A tyrosine lies midway along a strand of SecB, a bacterial protein export chaperone, and the binder studied here gathers around it. The target is the Rhodobacterales protein, possibly just one domain of it.

Target sequence: MQPDIQVAVSLDARKRPADHQYEVINKFKVTSKNKVNGDTLFLMELEYGGIFHVEGVADEQMHPFLLIECPRLLFPFIRRIISDVTRDGGFPPLNVDTVDFLALYRQELARRAAETQPAQVS

The starting minibinder, 91 residues long: EIVVYLDPDNSPDGIDRWAKIRFVVPLNGGKDPVKVKLMEFNLNPNNPDYYLDKYYRRKDKKTGKYKYRDREGELTEEAEEEVEELVEELQ

Structure prediction before any mutation:
């Protein structure tokens, strides 16, 4: 029997006080449910942060670089942790498929644009 | 040219990465009991302290008290609140 797996990913980045230094955070929320009765088999929330030195990126390109390329560099570590934790938890190891970070970045931009204008018009 | 790397040299205590994991396994369809794993660890490339703090929280039906521990430290009210929030999300 294969469970219904849902994976939600959110990304954040911020400048740190040191020159050229940035903090990039990947948040993964994984929910596994029984397809037949909808019962939750497990819930996992993973925050994985990294401190990067970044030089040579133009100012207007820094935001997409921090939210596309840096998260991509952290993903192998995240993938390994999710697999290990699910296996240690008594489930088949969960191998999260490759994430399209460009698509996620575009989704985040659209979400932020909706926040600066009231998104609910009734 | 673009230069990007994880930067332990300008990070406190040489730590360039961290992880916080909350893993909840409901038993009997999420009614009771539940199994919870909370883990936090810091990583640096020069002295990688990969330490998995595991503790379980379960309410003892006879005493009504929760039992759990982390591996090396004292329990925090923040950790208890995080577990309660996660358990509530399962409901």
């Amino acid at each position: 029997m294969q469970p219904d797996i849902q994976v939600a990913v959110s990304l954040d980045a911020r400048k740190r006080p040191a020159d050229h230094q940035y903090e990039v955070i990947n948040k993964f929320k994984v929910t596994s449910k029984n397809k037949v009765n909808g019962d939750t088999l497990f819930l996992m929330e993973l925050e994985y942060g990294g401190i990067f030195h970044v030089e040579g990126v133009a100012d207007e390109q820094m935001h997409p670089f921090l939210l596309i390329e840096c998260p991509r560099l952290l993903f192998p570590f995240i993938r390994r942790i999710i697999s290990d934790v699910t296996r240690d938890g008594g489930f088949p190891p969960l191998n999260v498929d490759t994430v399209d970070f460009l698509a996620l970045y575009r989704q985040e931009l659209a979400r932020r644009a909706a926040e600066t204008q009231p998104a609910q018009v009734s | 040219e673009i230069v990007v790397y994880l930067d332990p040299d300008n990070s406190p205590d040489g730590i360039d990465r961290w992880a916080k994991i909350r893993f909840v396994v409901p038993l009997n369809g999420g009614k009771d009991p539940v199994k919870v794993k909370l883990m936090e660890f810091n990583l640096n490339p020069n002295n990688p302290d990969y330490y998995l703090d595991k503790y379980y929280r379960r309410k003892d039906k006879k005493t009504g008290k929760y039992k759990y521990r982390d591996r090396e430290g004292e329990l925090t009210e923040e950790a208890e609140e995080e577990v309660e929030e996660l358990v509530e999300e399962l409901q």

The binder's first two strands pair with the target's backbone, and its Arg17, Ala19 and Leu43 meet that tyrosine, Tyr48. All structures and outcomes here come from computation, and none was measured. Substitutions are always in the binder, and each mutant is compared with the parent sequence, the best design so far.

True or false: with Ile2Pro, predicted binding falls below that of the parent sequence. False; it is about the same. Proline rests against the target's Val57 and Phe65 as isoleucine did, so either nonpolar side chain seems to suit this loop position. The parent sequence stays.

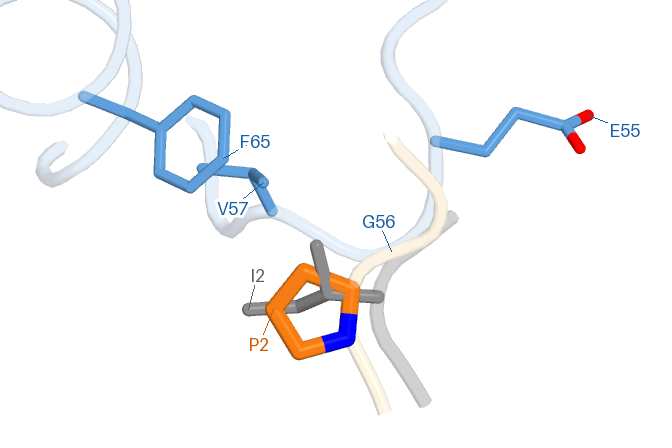
Ile2Pro near the target's Val57 and Phe65, with the old side chain gray, the new one orange and target residues blue. Dashes in these pictures mark polar contacts in a single prediction; some don't hold up in repeat predictions, and the text doesn't count them.

Suppose only gains in predicted binding are worth paying for: does Ile15Tyr qualify? It does; predicted binding goes up. Isoleucine in this loop only grazed the target's Ile51, whereas tyrosine lies against it, probably because the broad ring covers more nonpolar surface. The binder's Arg17 also reaches target Leu74. Tyr15 is carried forward.

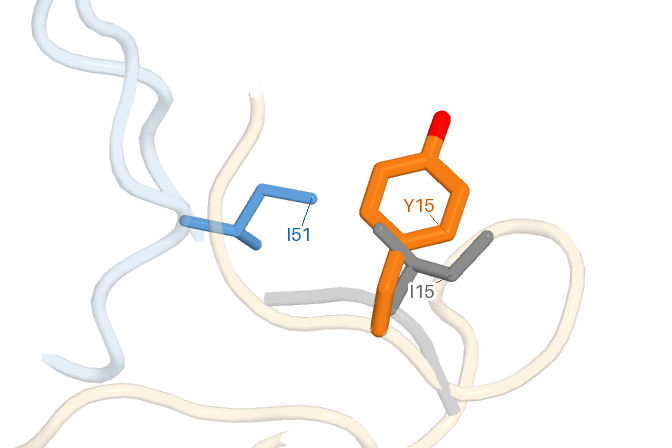
Ile15Tyr beside the target's Ile51.

Is modelled binding worse or better with Val4Leu/Tyr5Trp/Leu6Ala/Lys37Asp? Far worse. The mutant cannot be placed reliably on the target, so its contacts are unknown. Previously, the first strand's Val4, Tyr5 and Leu6 fitted against target residues including Phe52, His53, Phe65 and Leu73, and Lys37 formed a salt bridge with target Asp88. Reshaping that strand and reversing a charge could each hurt, and the mutant is dropped.

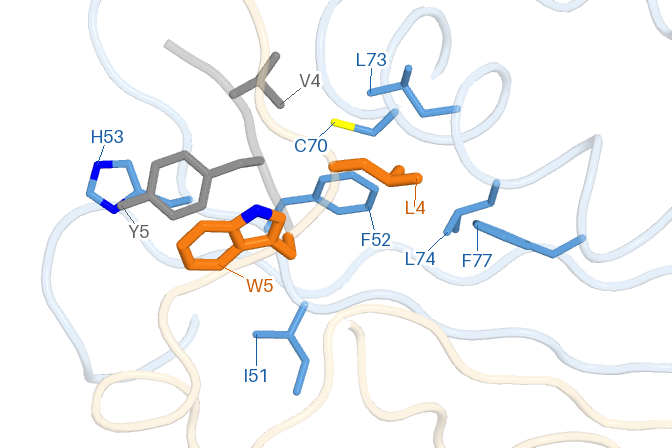
Val4Leu/Tyr5Trp laid onto the earlier design's pose, near the target's Phe52, His53 and Leu73.

Which describes the prediction for Tyr5Asn/Asp16Ala: better, worse or a tie? Worse. Both strand positions keep their backbone hydrogen bonds, to target His53 and Ile51 respectively. However, the small asparagine gives up tyrosine's packing on His53, and the binder's Tyr15 comes away from Ile51. Lost ring contacts are a plausible cause, though the two substitutions cannot be judged separately. Neither is kept.

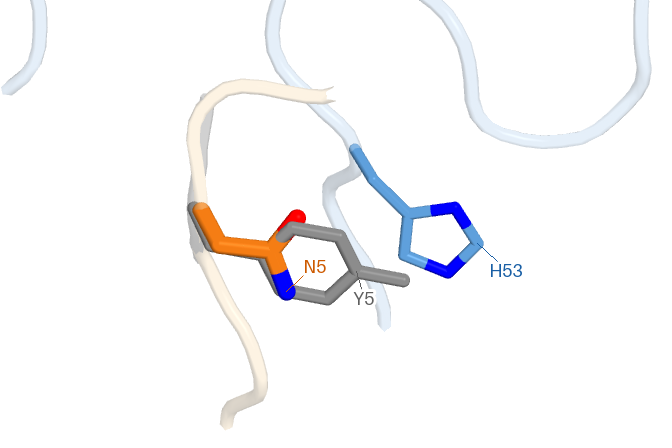
Tyr5Asn beside the target's His53.

Would you expect Pro26Tyr/Gly30Ser to loosen the binder's hold? No, the predicted hold tightens. Tyr26, on the second strand, keeps proline's contact with target Thr40 and adds a backbone hydrogen bond to Leu41. Proline has no amide hydrogen to donate, so replacing it may extend the strand pairing. Loop position 30 makes no lasting target contact either way, but could matter indirectly. Both substitutions join the parent sequence.

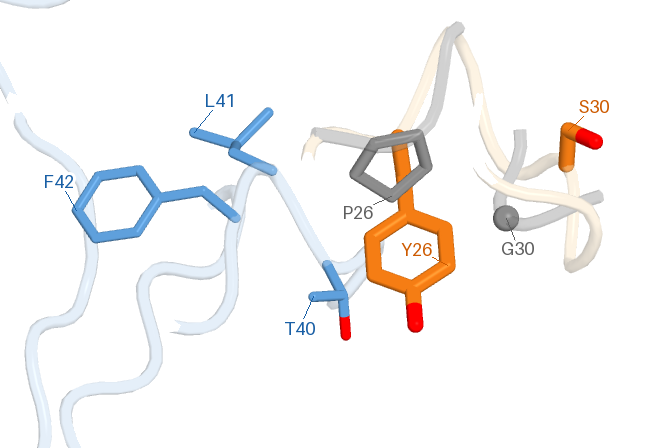
Pro26Tyr/Gly30Ser, with the target's Thr40, Leu41 and Phe42.

Is Ile2Pro bad news for binding in this updated parent sequence? No, the prediction is neutral. Proline again preserves the contacts with target Val57 and Phe65, and isoleucine stays.

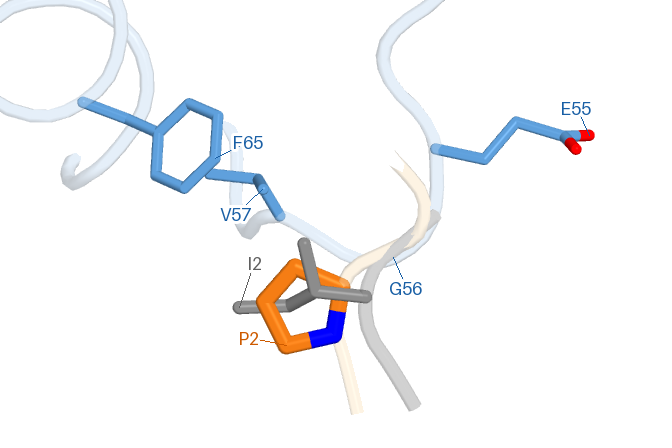
Ile2Pro in the updated binder, near the target's Val57 and Phe65.

True or false: Ala19Val weakens predicted binding. False; it is essentially unchanged. The larger side chain on the second strand still touches target Tyr48 and also reaches Ile81, but the binder's Phe41 loses its own contact with Ile81. One contact may simply replace another, and alanine is retained.

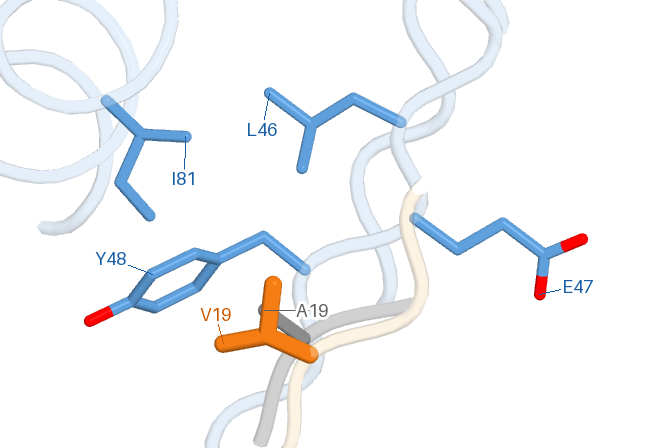
Ala19Val near the target's Tyr48 and Ile81.

If only improvements make the budget, does Ile21Val get in? It doesn't; computed binding is flat. Isoleucine on the second strand met target Leu46 and Ile81, while the shorter valine meets Val85. This nonpolar patch between strand and helix appears to accept either. The parent sequence is unchanged.

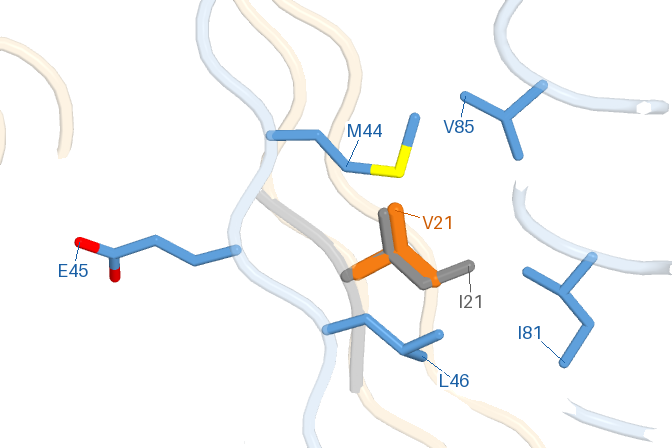
Ile21Val among the target's Leu46, Ile81 and Val85.

Does Val25Trp/Asn28Lys make predicted binding worse or better? Worse. Tryptophan keeps valine's contact with target Phe91 and adds Phe42, while lysine loses the faint touch that the loop's asparagine had with target Asp39. Farther away, the binder's Asn10 loses a backbone hydrogen bond to target Arg16. These contacts do not clearly explain the decline, but a bulkier side chain evidently guarantees nothing. The mutant is set aside.

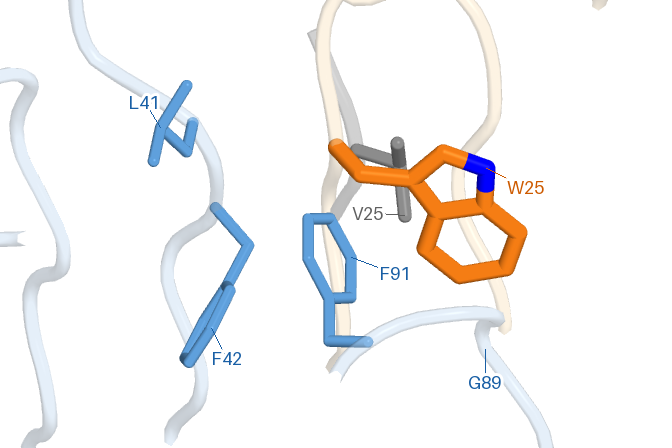
Val25Trp near the target's Phe42 and Phe91.

How would you tag Val24Ala/Glu82Ala: better, worse or tie? Better, by prediction. Strand position 24 keeps its backbone hydrogen bond to target Leu43, and helix position 82 has no regular target contact before or after. Nearby, the binder's Phe23 gains target Thr86, Tyr26 settles on target Leu41, and Ile21 trades target Ile81 for Val85. The strand may be seating differently, though which alanine helps is unclear. Both go forward.

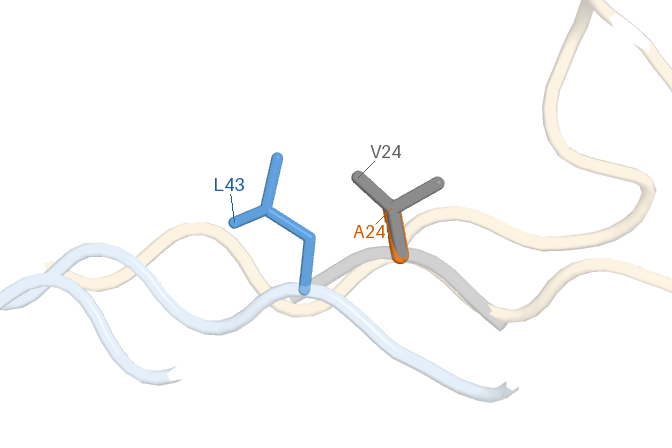
Val24Ala beside the target's Leu43.

Should Ile2Glu/Val3Ile/Lys37Ser/Leu86Phe be expected to loosen the grip on SecB? No, the modelled grip tightens. Phe86 reaches from the binder's helix to target Leu43, a contact that leucine did not hold, and Ile3 keeps the backbone bond to target Glu55. Glu2 still touches target Val57 but gives up Phe65, and Ser37 forfeits the salt bridge with target Asp88. The new aromatic packing is an appealing explanation, but no substitution is tested alone. The whole set is adopted.

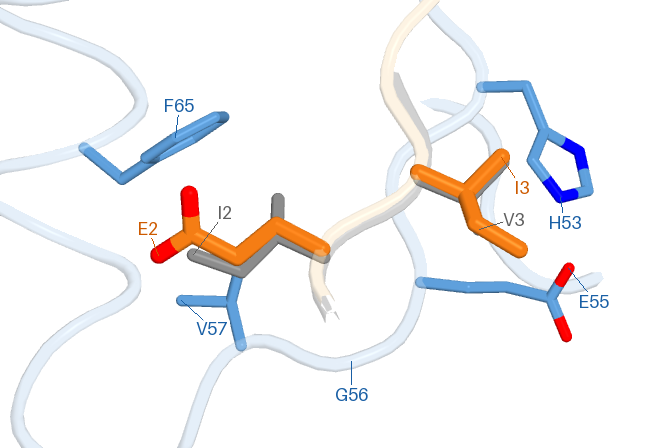
Ile2Glu/Val3Ile near the target's Glu55, Val57 and Phe65.

Does Glu1Gly/Asp16Ala spell trouble for binding? Yes, predicted binding suffers badly. Position 1 only brushes target Glu55 and Gly56 in either form, and Ala16 keeps the backbone bond to target Ile51. The binder's Asp7 does lose its hydrogen bond to target Gln21, but that hardly explains so large a fall. Both mutants carrying Asp16Ala decline, hinting that aspartate supports the neighboring loop, although each has another substitution. The parent sequence stands.

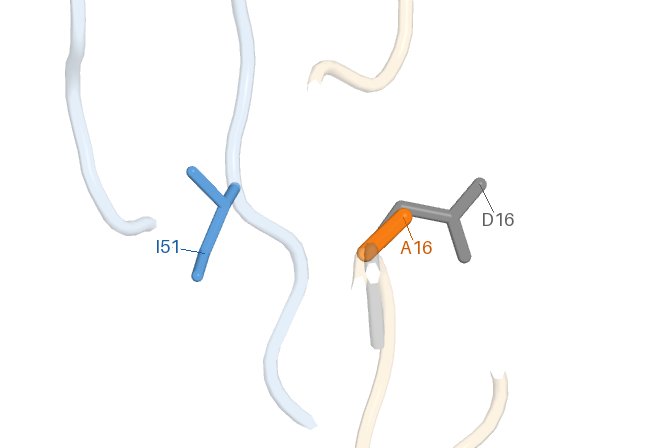
Asp16Ala beside the target's Ile51.

True or false: Leu43Lys/Phe86Pro is predicted to bind less well than the parent sequence. True, it is. On the binder's third strand, lysine loses leucine's packing against target Tyr48. In its helix, proline loses phenylalanine's packing against target Leu43. Removing either nonpolar contact could be costly, and proline may also distort the helix. Neither substitution is retained.

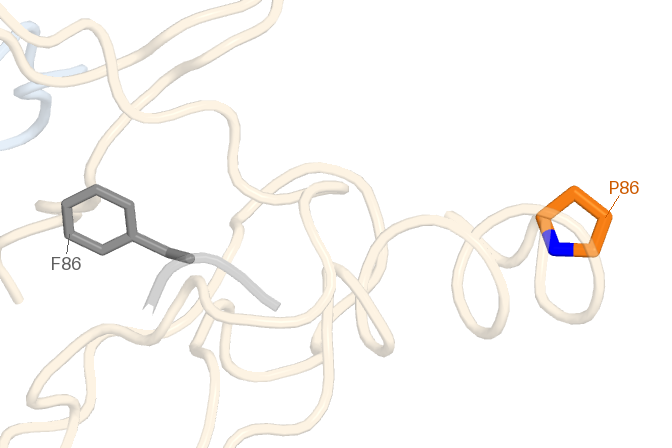
Phe86Pro, with the old binder laid onto the new pose and no target residue close enough to draw.

Does Glu2Ile/Tyr26Asn earn a place when only gains count? It doesn't; predicted binding drops sharply. Ile2 recovers the contact with target Phe65. Asn26 keeps the backbone bond to target Leu41 and hydrogen-bonds to the backbone of Thr40, but no longer packs against either. Since earlier parent sequences carried Ile2, suspicion falls more on the missing ring. The mutant is discarded.

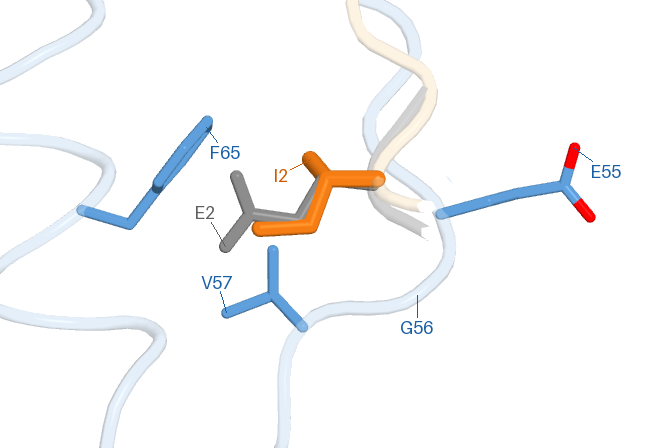
Glu2Ile near the target's Val57 and Phe65.

Is computed binding worse or better with Glu2Ile/Ile3Val/Ala24Ile/Tyr26Ser? Much worse. Ile2 again reaches target Phe65, and positions 3, 24 and 26 keep their backbone bonds to target Glu55, Leu43 and Leu41. Serine, like asparagine, lacks tyrosine's packing on target Thr40 and Leu41. This suggests that backbone pairing alone is not enough here, although both mutants share Glu2Ile and neither isolates position 26. The parent sequence is kept.

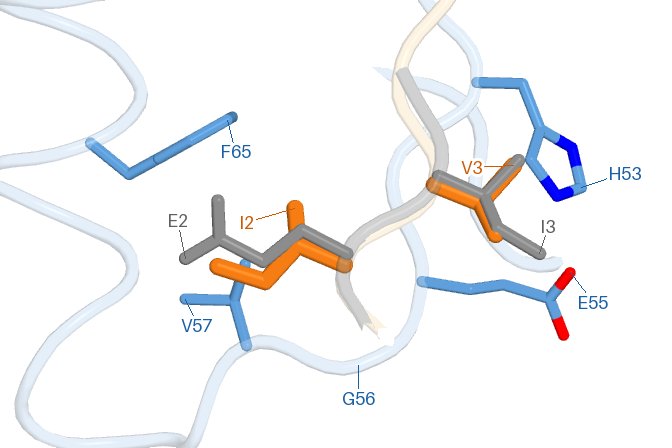
Glu2Ile/Ile3Val near the target's Glu55, Val57 and Phe65.

Better, worse or tie: where does Lys35Ala land? A predicted tie. This third-strand lysine scarcely reached target Gly89, so alanine probably has little to lose by making no contact. Lysine stays.

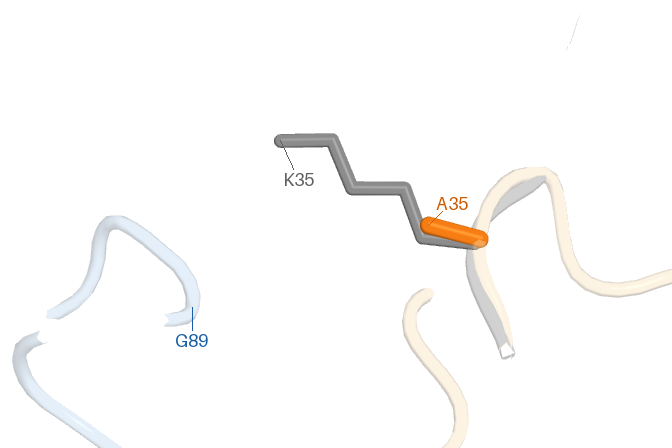
Lys35Ala near the target's Gly89.

The best design overall carries Ile2Glu/Val3Ile/Ile15Tyr/Val24Ala/Pro26Tyr/Gly30Ser/Lys37Ser/Glu82Ala/Leu86Phe. It is predicted to bind far better than the starting design, with a confidently modelled interface.

Final sequence: EEIVYLDPDNSPDGYDRWAKIRFAVYLNGSKDPVKVSLMEFNLNPNNPDYYLDKYYRRKDKKTGKYKYRDREGELTEEAEEAVEEFVEELQ

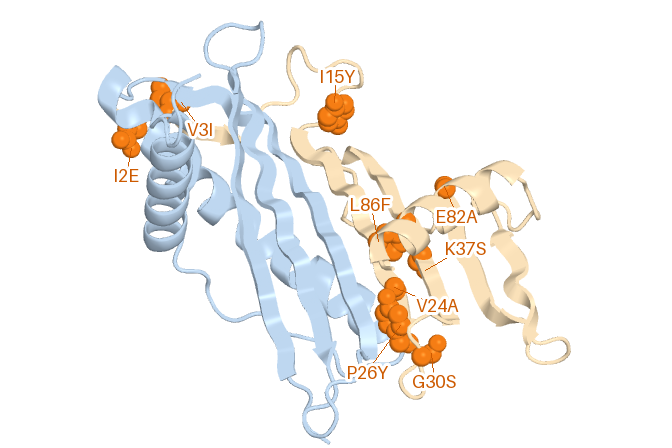
The final complex, with the target pale blue, the binder pale orange and side chains that differ from the start as orange spheres.

For this target, the predictions favor extended backbone pairing, from SecB's Leu41 to Glu55, reinforced by nonpolar and aromatic side chains. The clearest single gain is the binder's Tyr15 against target Ile51. Rings are also favored at binder position 5 against target His53, at 26 against Thr40 and Leu41, and at 86 against Leu43, though that evidence comes from combined substitutions.

The best model also places the binder's Val4 and Leu6 on the nonpolar surface around target Phe52, Ile21 against target Leu46 and Ile81, and Phe23 and Val25 by target Phe91. The binder's Arg17 and Leu43 meet target Tyr48. Its Asp7 hydrogen-bonds to target Gln21, and its Arg22 pairs with target Glu45. Binder positions 2, 19, 21 and 35 tolerate the single changes tried.

The predictions argue against small polar replacements for the rings at binder positions 5 and 26, reshaping positions 4 to 6 at once, and removing Asp16. They also disfavor mutants with tryptophan at 25, lysine at 43 or proline in the helix at 86, although each of those comes with a companion substitution that may share the blame.